# Reading a nanobody interface on phosphoglycolate phosphatase

The surface this nanobody covers on *Bilophila* phosphoglycolate phosphatase is made mostly of loops, together with short stretches of helix. It is chemically mixed, with acidic side chains, neighbouring arginines and histidines lying among nonpolar and aromatic residues.

Target sequence: MNKQNHHAAIFDLDGTLLDTLDDLANAANAALHSAGYPQHPVAAYRQFVGNGLRMLVRRALPEGEADRVGPAGFEALVERTGANYARDWAVKTRPYPHIPELLQELQRRGIPLAVVTNKPHEWTLHMLKHYFPESPFLFIQGAMPNLPHKPDPTGALNAARHLDSIPNETVFVGDSNVDMLTAHNAGMTAVGVDWGFRGAQELKESGADKILYDPLELLPFFEKYAS

Starting nanobody sequence: QWQLVESGGGLVQAGGSLRLSCTASGFTFSTYVMGWYRQTAGNEREWVAFITTAGNAAYADSVKGRFTISRDNAKNTVYLQMNSLKPEDTAVYYCAAARRAGHFRRAGVADYWGQGTPVTVSS

The two are predicted to dock like this:
Amino acid sequence: MNKQNHHAAIFDLDGTLLDTLDDLANAANAALHSAGYPQHPVAAYRQFVGNGLRMLVRRALPEGEADRVGPAGFEALVERTGANYARDWAVKTRPYPHIPELLQELQRRGIPLAVVTNKPHEWTLHMLKHYFPESPFLFIQGAMPNLPHKPDPTGALNAARHLDSIPNETVFVGDSNVDMLTAHNAGMTAVGVDWGFRGAQELKESGADKILYDPLELLPFFEKYAS
Amino acid sequence: QWQLVESGGGLVQAGGSLRLSCTASGFTFSTYVMGWYRQTAGNEREWVAFITTAGNAAYADSVKGRFTISRDNAKNTVYLQMNSLKPEDTAVYYCAAARRAGHFRRAGVADYWGQGTPVTVSS
């Protein structure tokens, strides 16, 4: 039962709006292979994505190897992974089913929307322009050097201000523990999505206030005001 | 005493343009989300556009690409430039102010309202 009226929504990107897993995995696996490291099944990347590109590469390397190759070796692998992804980010990436319909209906209702992601900001802008060219988002924030990554709430709080919303009237929608922690750190409603990378168990354990199994289940959060 | 005063309405032929203005007084204009609603006879008011305090604009699907909202905080004024007008755009247009952008989504939850300015688009 929703006792709080919500007036704005902030979305994660990877694993929430866009199914990016194959393209991220292929970019990282190509970099690992060229450097002589074991590759991983695409499904393993569900656990690597969410804390930024450097953490994705660190998690994909054998235990301790990021430290053994030293800063220059590690940065070279991060740069190669980034270059691979910049070339091939749209091969298999698609919106999740019903995400386009959800965004269209939220826009029709006049719900202010934002994206907040640990994905690099310039990539975020290009991907959203490609997949949602009639963008419903009033504010978009990817990772930048002077902005702390999620689960730090700074990006989410900035987004709420740009939407002219307050935290307890804002839903934060994401697929991982990082997103649930971000929502709580920002004083927002934590909405976990089962269709993404991590699944309902992690979302429950990290304090999701609600778990959705289809994007259209978000719509009841924005019920009509009584006239 | 707060006030929102609309101007710029009138009669225009289909395909034409109008620019609505709304001048505010009696509250701190720059801290409010400003917007426009419209109402046809026998129907509830529907939101048309709003512009946040940061300058981000949102539009109803029926007007996107044809209407442009803007604000001038120095003049306490919000504008609605309406291009490529259709007979379906015929309505009374209301200026509104709210502290939250989400208050513009529907059912007129705004804090302040203008008296309305009629717009008629003839075919």

Numbering runs sequentially along each chain and follows no antibody scheme. All structures and effects on binding described here are computed, not measured.

At the start, the binder's Val33 in CDR1, Thr53 in CDR2 and Ala101 in CDR3 gather around target Asp164. Binder Trp47 and Phe50 lie against target Gly110, while CDR3 also reaches the target's His7, Glu169 and Tyr225. Each step tests a mutation on the baseline, meaning the best design so far.

## Step 1: A107T

What happens when the small Ala107 in the binder's CDR3 becomes threonine?

Result: The variant ranks lower. Alanine has no lasting contact with the target, and the threonine variant cannot be placed reliably, so contacts do not explain the loss.

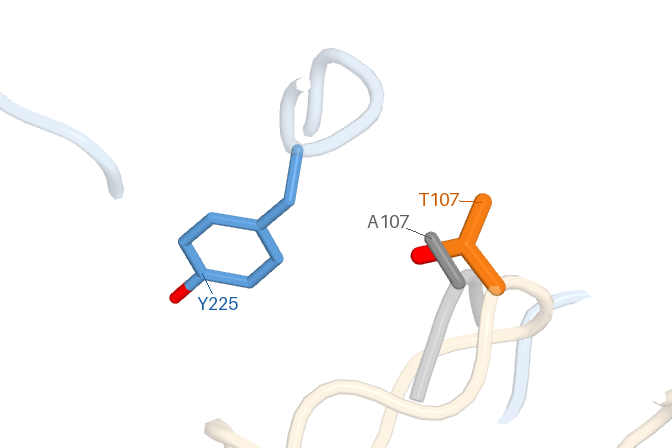
A107T overlaid on the baseline pose near target Tyr225, with the old side chain gray, the new one orange and the target blue. These views use one predicted model apiece and draw its polar contacts as dashes; the text counts only contacts that most of the models share.

## Step 2: F50W

How does tryptophan fare in place of the binder's Phe50, in CDR2?

Result: The mutation is predicted to impair binding. Phenylalanine rests on target Gly110 and Leu138, whereas tryptophan leaves the binding arrangement uncertain. Glycine lets a ring come close to the backbone, and the larger indole may not fit there.

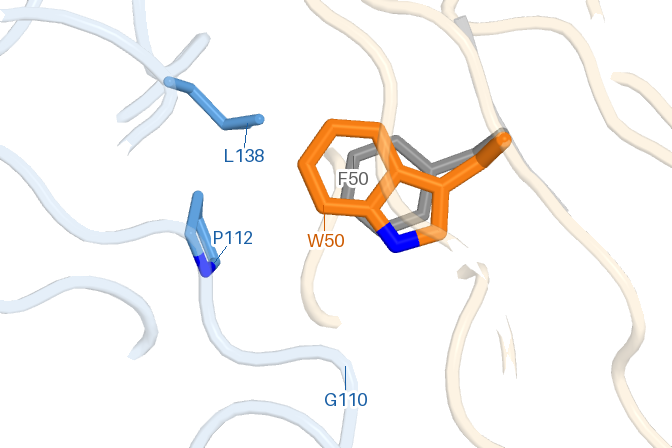
F50W beside target Gly110, Pro112 and Leu138.

## Step 3: N56Y

What if Asn56, also in the binder's CDR2, becomes tyrosine?

Result: The modelled interaction gets weaker. Asparagine lies against target Leu138 and hydrogen-bonds to its backbone. No dependable structure emerges with tyrosine, whose ring may be too bulky so near this target loop.

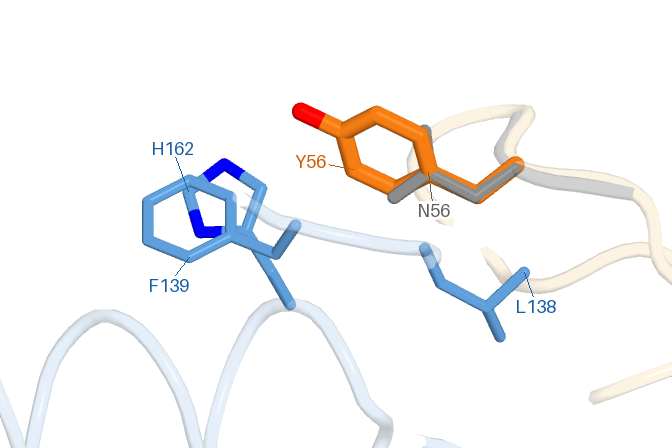
N56Y overlaid on the baseline pose, with target Leu138, Phe139 and His162.

## Step 4: A57T

One position along, what does threonine do in place of binder Ala57?

Result: This design ranks below the baseline. Alanine only grazes target Leu138, and the variant's placement is unresolved. A branched side chain might crowd CDR2, but so faint a contact offers little evidence.

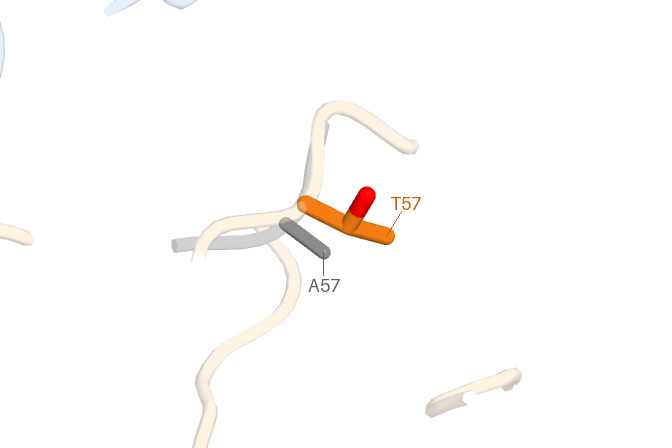
A57T, with no target residue near enough to draw.

## Step 5: R100Y

Suppose Arg100 in the binder's CDR3 becomes tyrosine. What follows?

Result: Predicted binding is impaired. Arginine leans on target Ile166 and forms a salt bridge with target Glu169, suiting a spot where nonpolar and acidic groups meet. The tyrosine complex is uncertain, but losing the positive charge is a plausible cause.

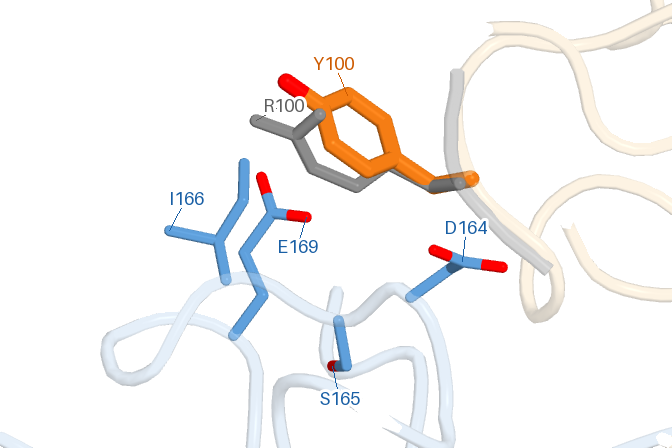
R100Y with target Asp164, Ile166 and Glu169.

## Step 6: V109Y

What comes of exchanging the binder's Val109, in CDR3, for tyrosine?

Result: The exchange weakens the modelled interaction. Valine sits against target Tyr225. Two tyrosines can stack in principle, but this variant settles into no trustworthy arrangement, perhaps because the space suits a compact group. The starting design remains the baseline.

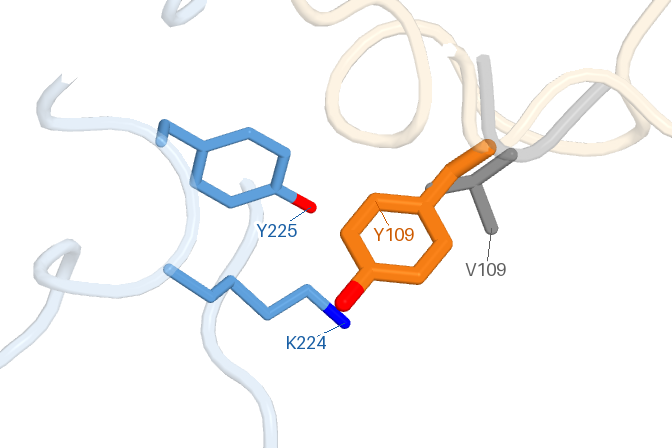
V109Y next to target Lys224 and Tyr225.

## Step 7: N56G

What if binder Asn56 becomes glycine, which has no side chain?

Result: The mutation is predicted to improve binding, and it joins the baseline. The hydrogen bond to the backbone of target Leu138 disappears, and close packing dwindles to a light touch, so contacts alone do not explain the gain. Taken with N56Y, it suggests that this position prefers minimal bulk, or a backbone shape that glycine adopts easily.

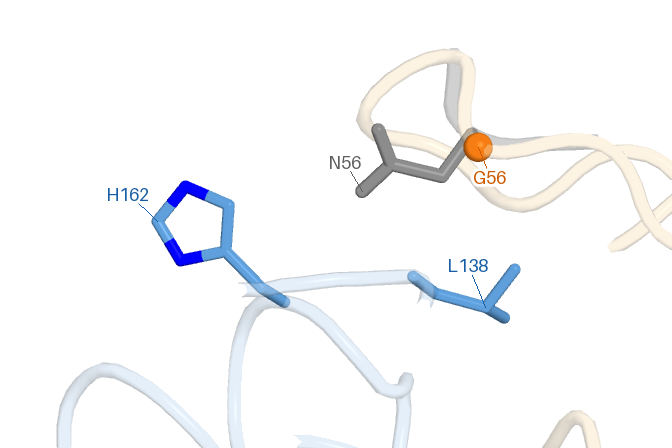
N56G near target Leu138 and His162.

## Step 8: H103L

How does leucine compare with His103 in the binder's CDR3?

Result: The modelled interaction gets stronger, and H103L is carried forward alongside N56G. Both side chains rest against target His7, while elsewhere binder Phe50 loses its contact with target Leu138. Leucine may cover His7 without the cost of removing water from a polar ring of its own.

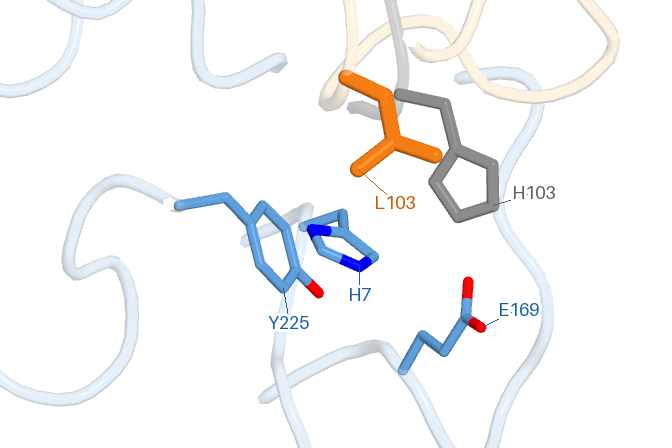
H103L among target His7, Glu169 and Tyr225.

## Step 9: R105K

What happens when the binder's Arg105, in CDR3, becomes lysine, another positive residue?

Result: The variant ranks far lower. Arg105, which began against target Gly110, Ile111, Phe222 and Tyr225, lies along target Arg109 in the current baseline. Lysine keeps that contact and hydrogen-bonds to the backbone of target Arg108, but also comes near that residue's positive charge.

The effects spread. Binder Phe50 regains target Leu138, and binder Gly102 makes a backbone hydrogen bond to target Tyr225, yet the backbone bond between binder Ala101 and target Asp164 breaks. Repulsion, a shift in CDR3, or both may outweigh the new contacts.

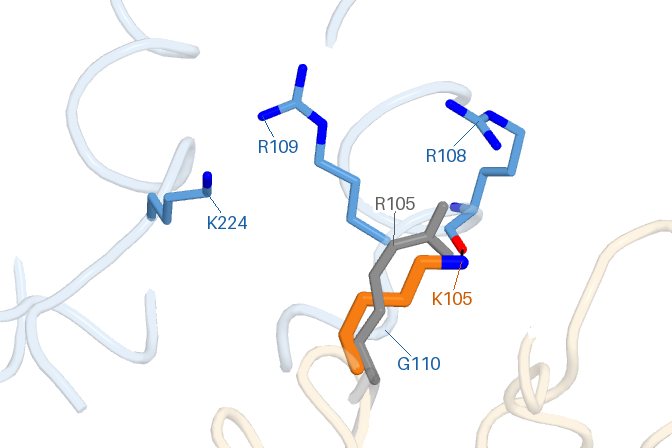
R105K with target Arg108, Arg109, Gly110 and Lys224.

## Step 10: R105Y

And if binder Arg105 becomes an uncharged tyrosine?

Result: This is predicted to impair binding severely. Arginine's packing against target Arg109 gives way to a complex too uncertain to interpret. Since neither keeping nor removing the charge is tolerated, arginine's reach and flat guanidinium group may be what matter.

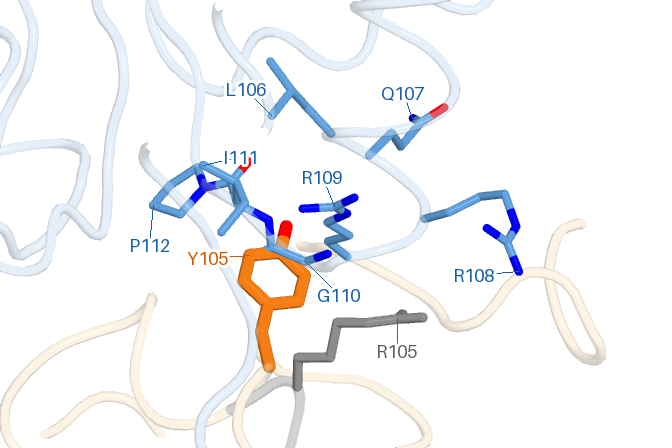
R105Y overlaid on the baseline pose, with the target stretch from Leu106 to Pro112.

## Step 11: R99Y

What does tyrosine do in place of Arg99, early in the binder's CDR3?

Result: The modelled interaction gets much weaker. Arginine merely brushes target Asp164, and the variant has no reliable placement. That slight contact cannot account for so large a loss, so Arg99 may instead support the shape of its own loop.

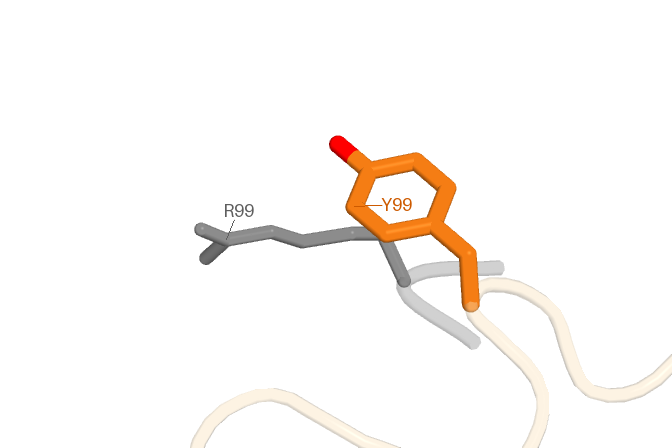
R99Y, with no target residue within drawing distance.

## Step 12: R100N

Returning to binder Arg100, how does the short, polar asparagine fare?

Result: It ranks far below the baseline. Arginine still meets target Ile166 and pairs with target Glu169, while the variant's contacts cannot be established. Asparagine and tyrosine differ greatly in size but are both neutral, which points to the salt bridge as the likely common loss.

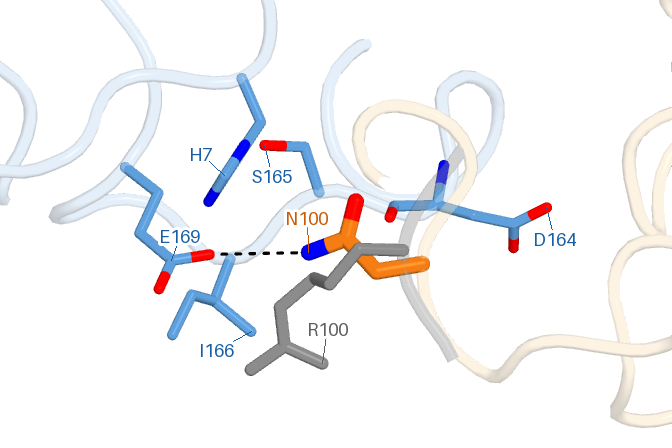
R100N with target His7, Asp164, Ile166 and Glu169.

## Step 13: F50V

What if binder Phe50 becomes valine, smaller but still nonpolar?

Result: Predicted binding is greatly impaired. The phenyl ring covers target Gly110 in the baseline, and with valine the model finds no convincing fit. Valine may fall short where tryptophan is too large, leaving phenylalanine the closest match of the three.

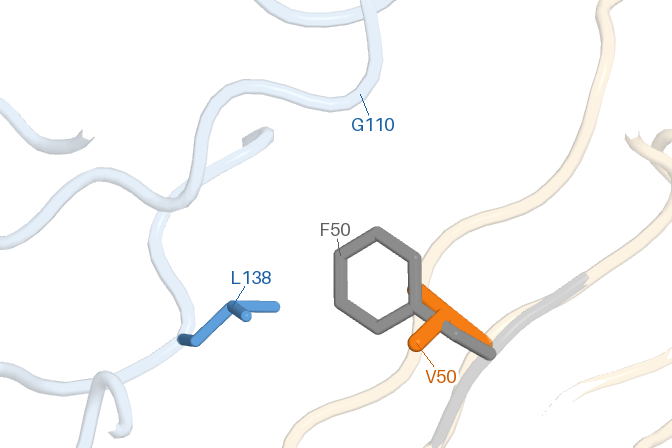
F50V overlaid on the baseline pose, beside target Gly110 and Leu138.

## Step 14: T53Y

Threonine and tyrosine both carry a hydroxyl. What follows when the binder's Thr53 becomes tyrosine?

Result: The modelled interaction weakens sharply. Threonine nestles against target Asp164 and hydrogen-bonds to it through both backbone and side chain. The variant's geometry is uncertain, but tyrosine holds its hydroxyl much farther out and probably cannot reproduce this close arrangement.

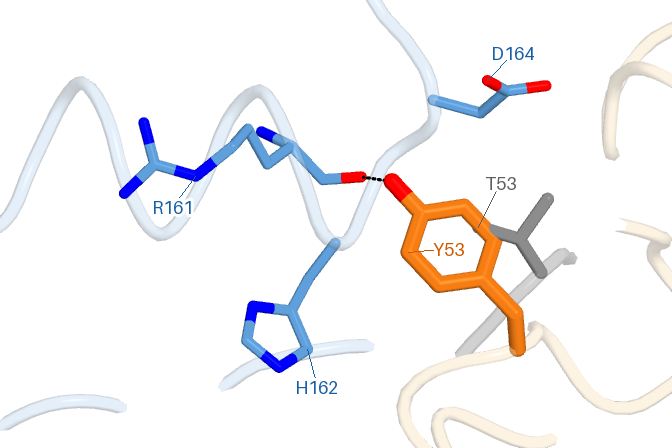
T53Y near target Arg161, His162 and Asp164.

## Step 15: V33A

What is the effect of trimming Val33, in the binder's CDR1, to alanine?

Result: The design ranks higher and becomes the baseline. Valine presses against target Asp164, whereas alanine hardly reaches it. Binder Thr52 now meets that aspartate and binder Phe50 recovers target Leu138, although binder Ala101 loses target Pro112. The smaller side chain may let CDR2 settle more closely.

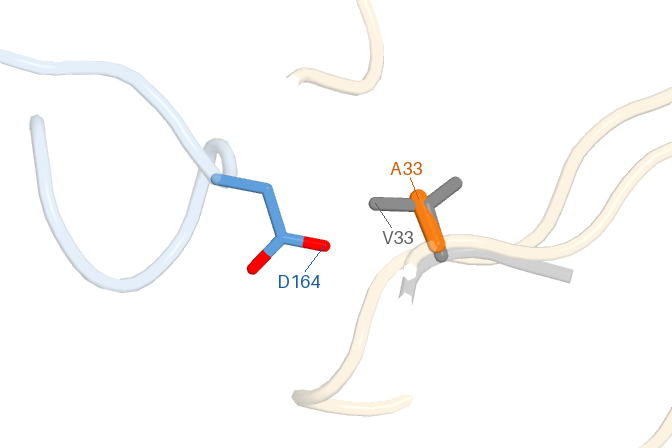
V33A beside target Asp164.

## Step 16: A110I

What happens when the binder's Ala110, in CDR3, grows into isoleucine?

Result: The mutation is predicted to improve binding and is kept. Neither side chain has a persistent target contact, so the effect appears indirect. Binder Arg106 trades its packing on target Tyr225 for a salt bridge with target Glu223, and binder Arg105 gains a hydrogen bond to the backbone of target Arg108. Binder Phe50 again leaves target Leu138. Isoleucine may reposition CDR3 through packing within the nanobody.

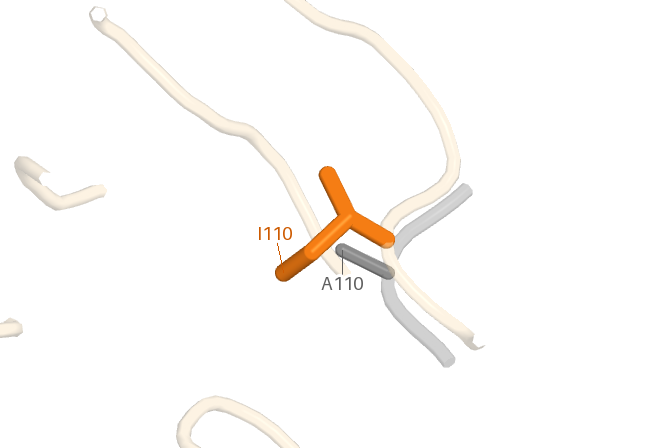
A110I, with no target residue close enough to show.

## Step 17: A101S

What does an added hydroxyl do, as binder Ala101 becomes serine?

Result: The modelled interaction gets weaker, so alanine stays. Alanine fits against target Asp164, and their backbones share a hydrogen bond. Serine loses that bond and only skims target Gly110, Pro112, Leu163 and Asp164. Its hydroxyl may be hard to accommodate where the backbones approach so closely.

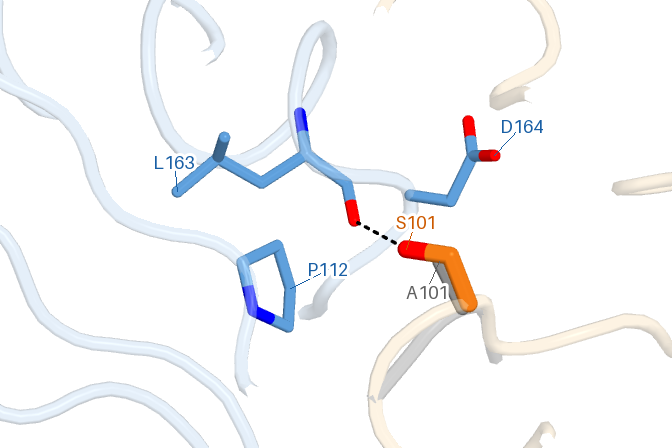
A101S with target Pro112, Leu163 and Asp164.

## V33A+N56G+H103L+A110I

The best design of the series carries V33A+N56G+H103L+A110I. It ranks far higher than the start, and its interface is predicted with confidence.

Final nanobody sequence: QWQLVESGGGLVQAGGSLRLSCTASGFTFSTYAMGWYRQTAGNEREWVAFITTAGGAAYADSVKGRFTISRDNAKNTVYLQMNSLKPEDTAVYYCAAARRAGLFRRAGVIDYWGQGTPVTVSS

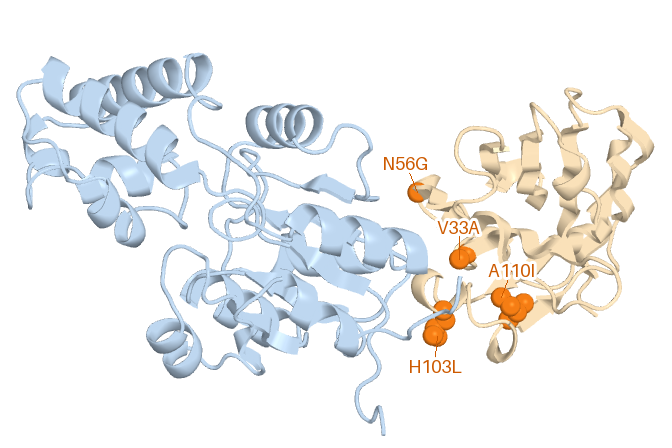
The whole final complex, with the target pale blue, the binder pale orange and the side chains changed by V33A+N56G+H103L+A110I as orange spheres.

## What does this target want from a binder?

The predictions favor a close fit around target Asp164. The binder supplies it with a short hydrogen-bonding side chain at Thr53, packing from Thr52, and a small Ala101 whose backbone pairs with the target's. Nearby, they favor the long, positive binder Arg100 across target Ile166 and Glu169.

For nonpolar contact, the models prefer phenylalanine at binder position 50, joining framework Trp47 over target Gly110, and leucine at binder position 103 against target His7. Arginine is the preferred residue at binder position 105, even though it ends up near the like charge of target Arg108, and binder Arg106 pairs with target Glu223.

Around these contacts, the predictions favor small residues at binder positions 33 and 56, and isoleucine at 110. They argue against resizing the binder's Phe50, replacing its arginines at 99, 100 or 105, or giving its alanines at 57, 101 or 107 a hydroxyl-bearing side chain. They also discourage adding aromatic bulk, since every tyrosine or tryptophan introduced here ranks lower than the residue it replaces.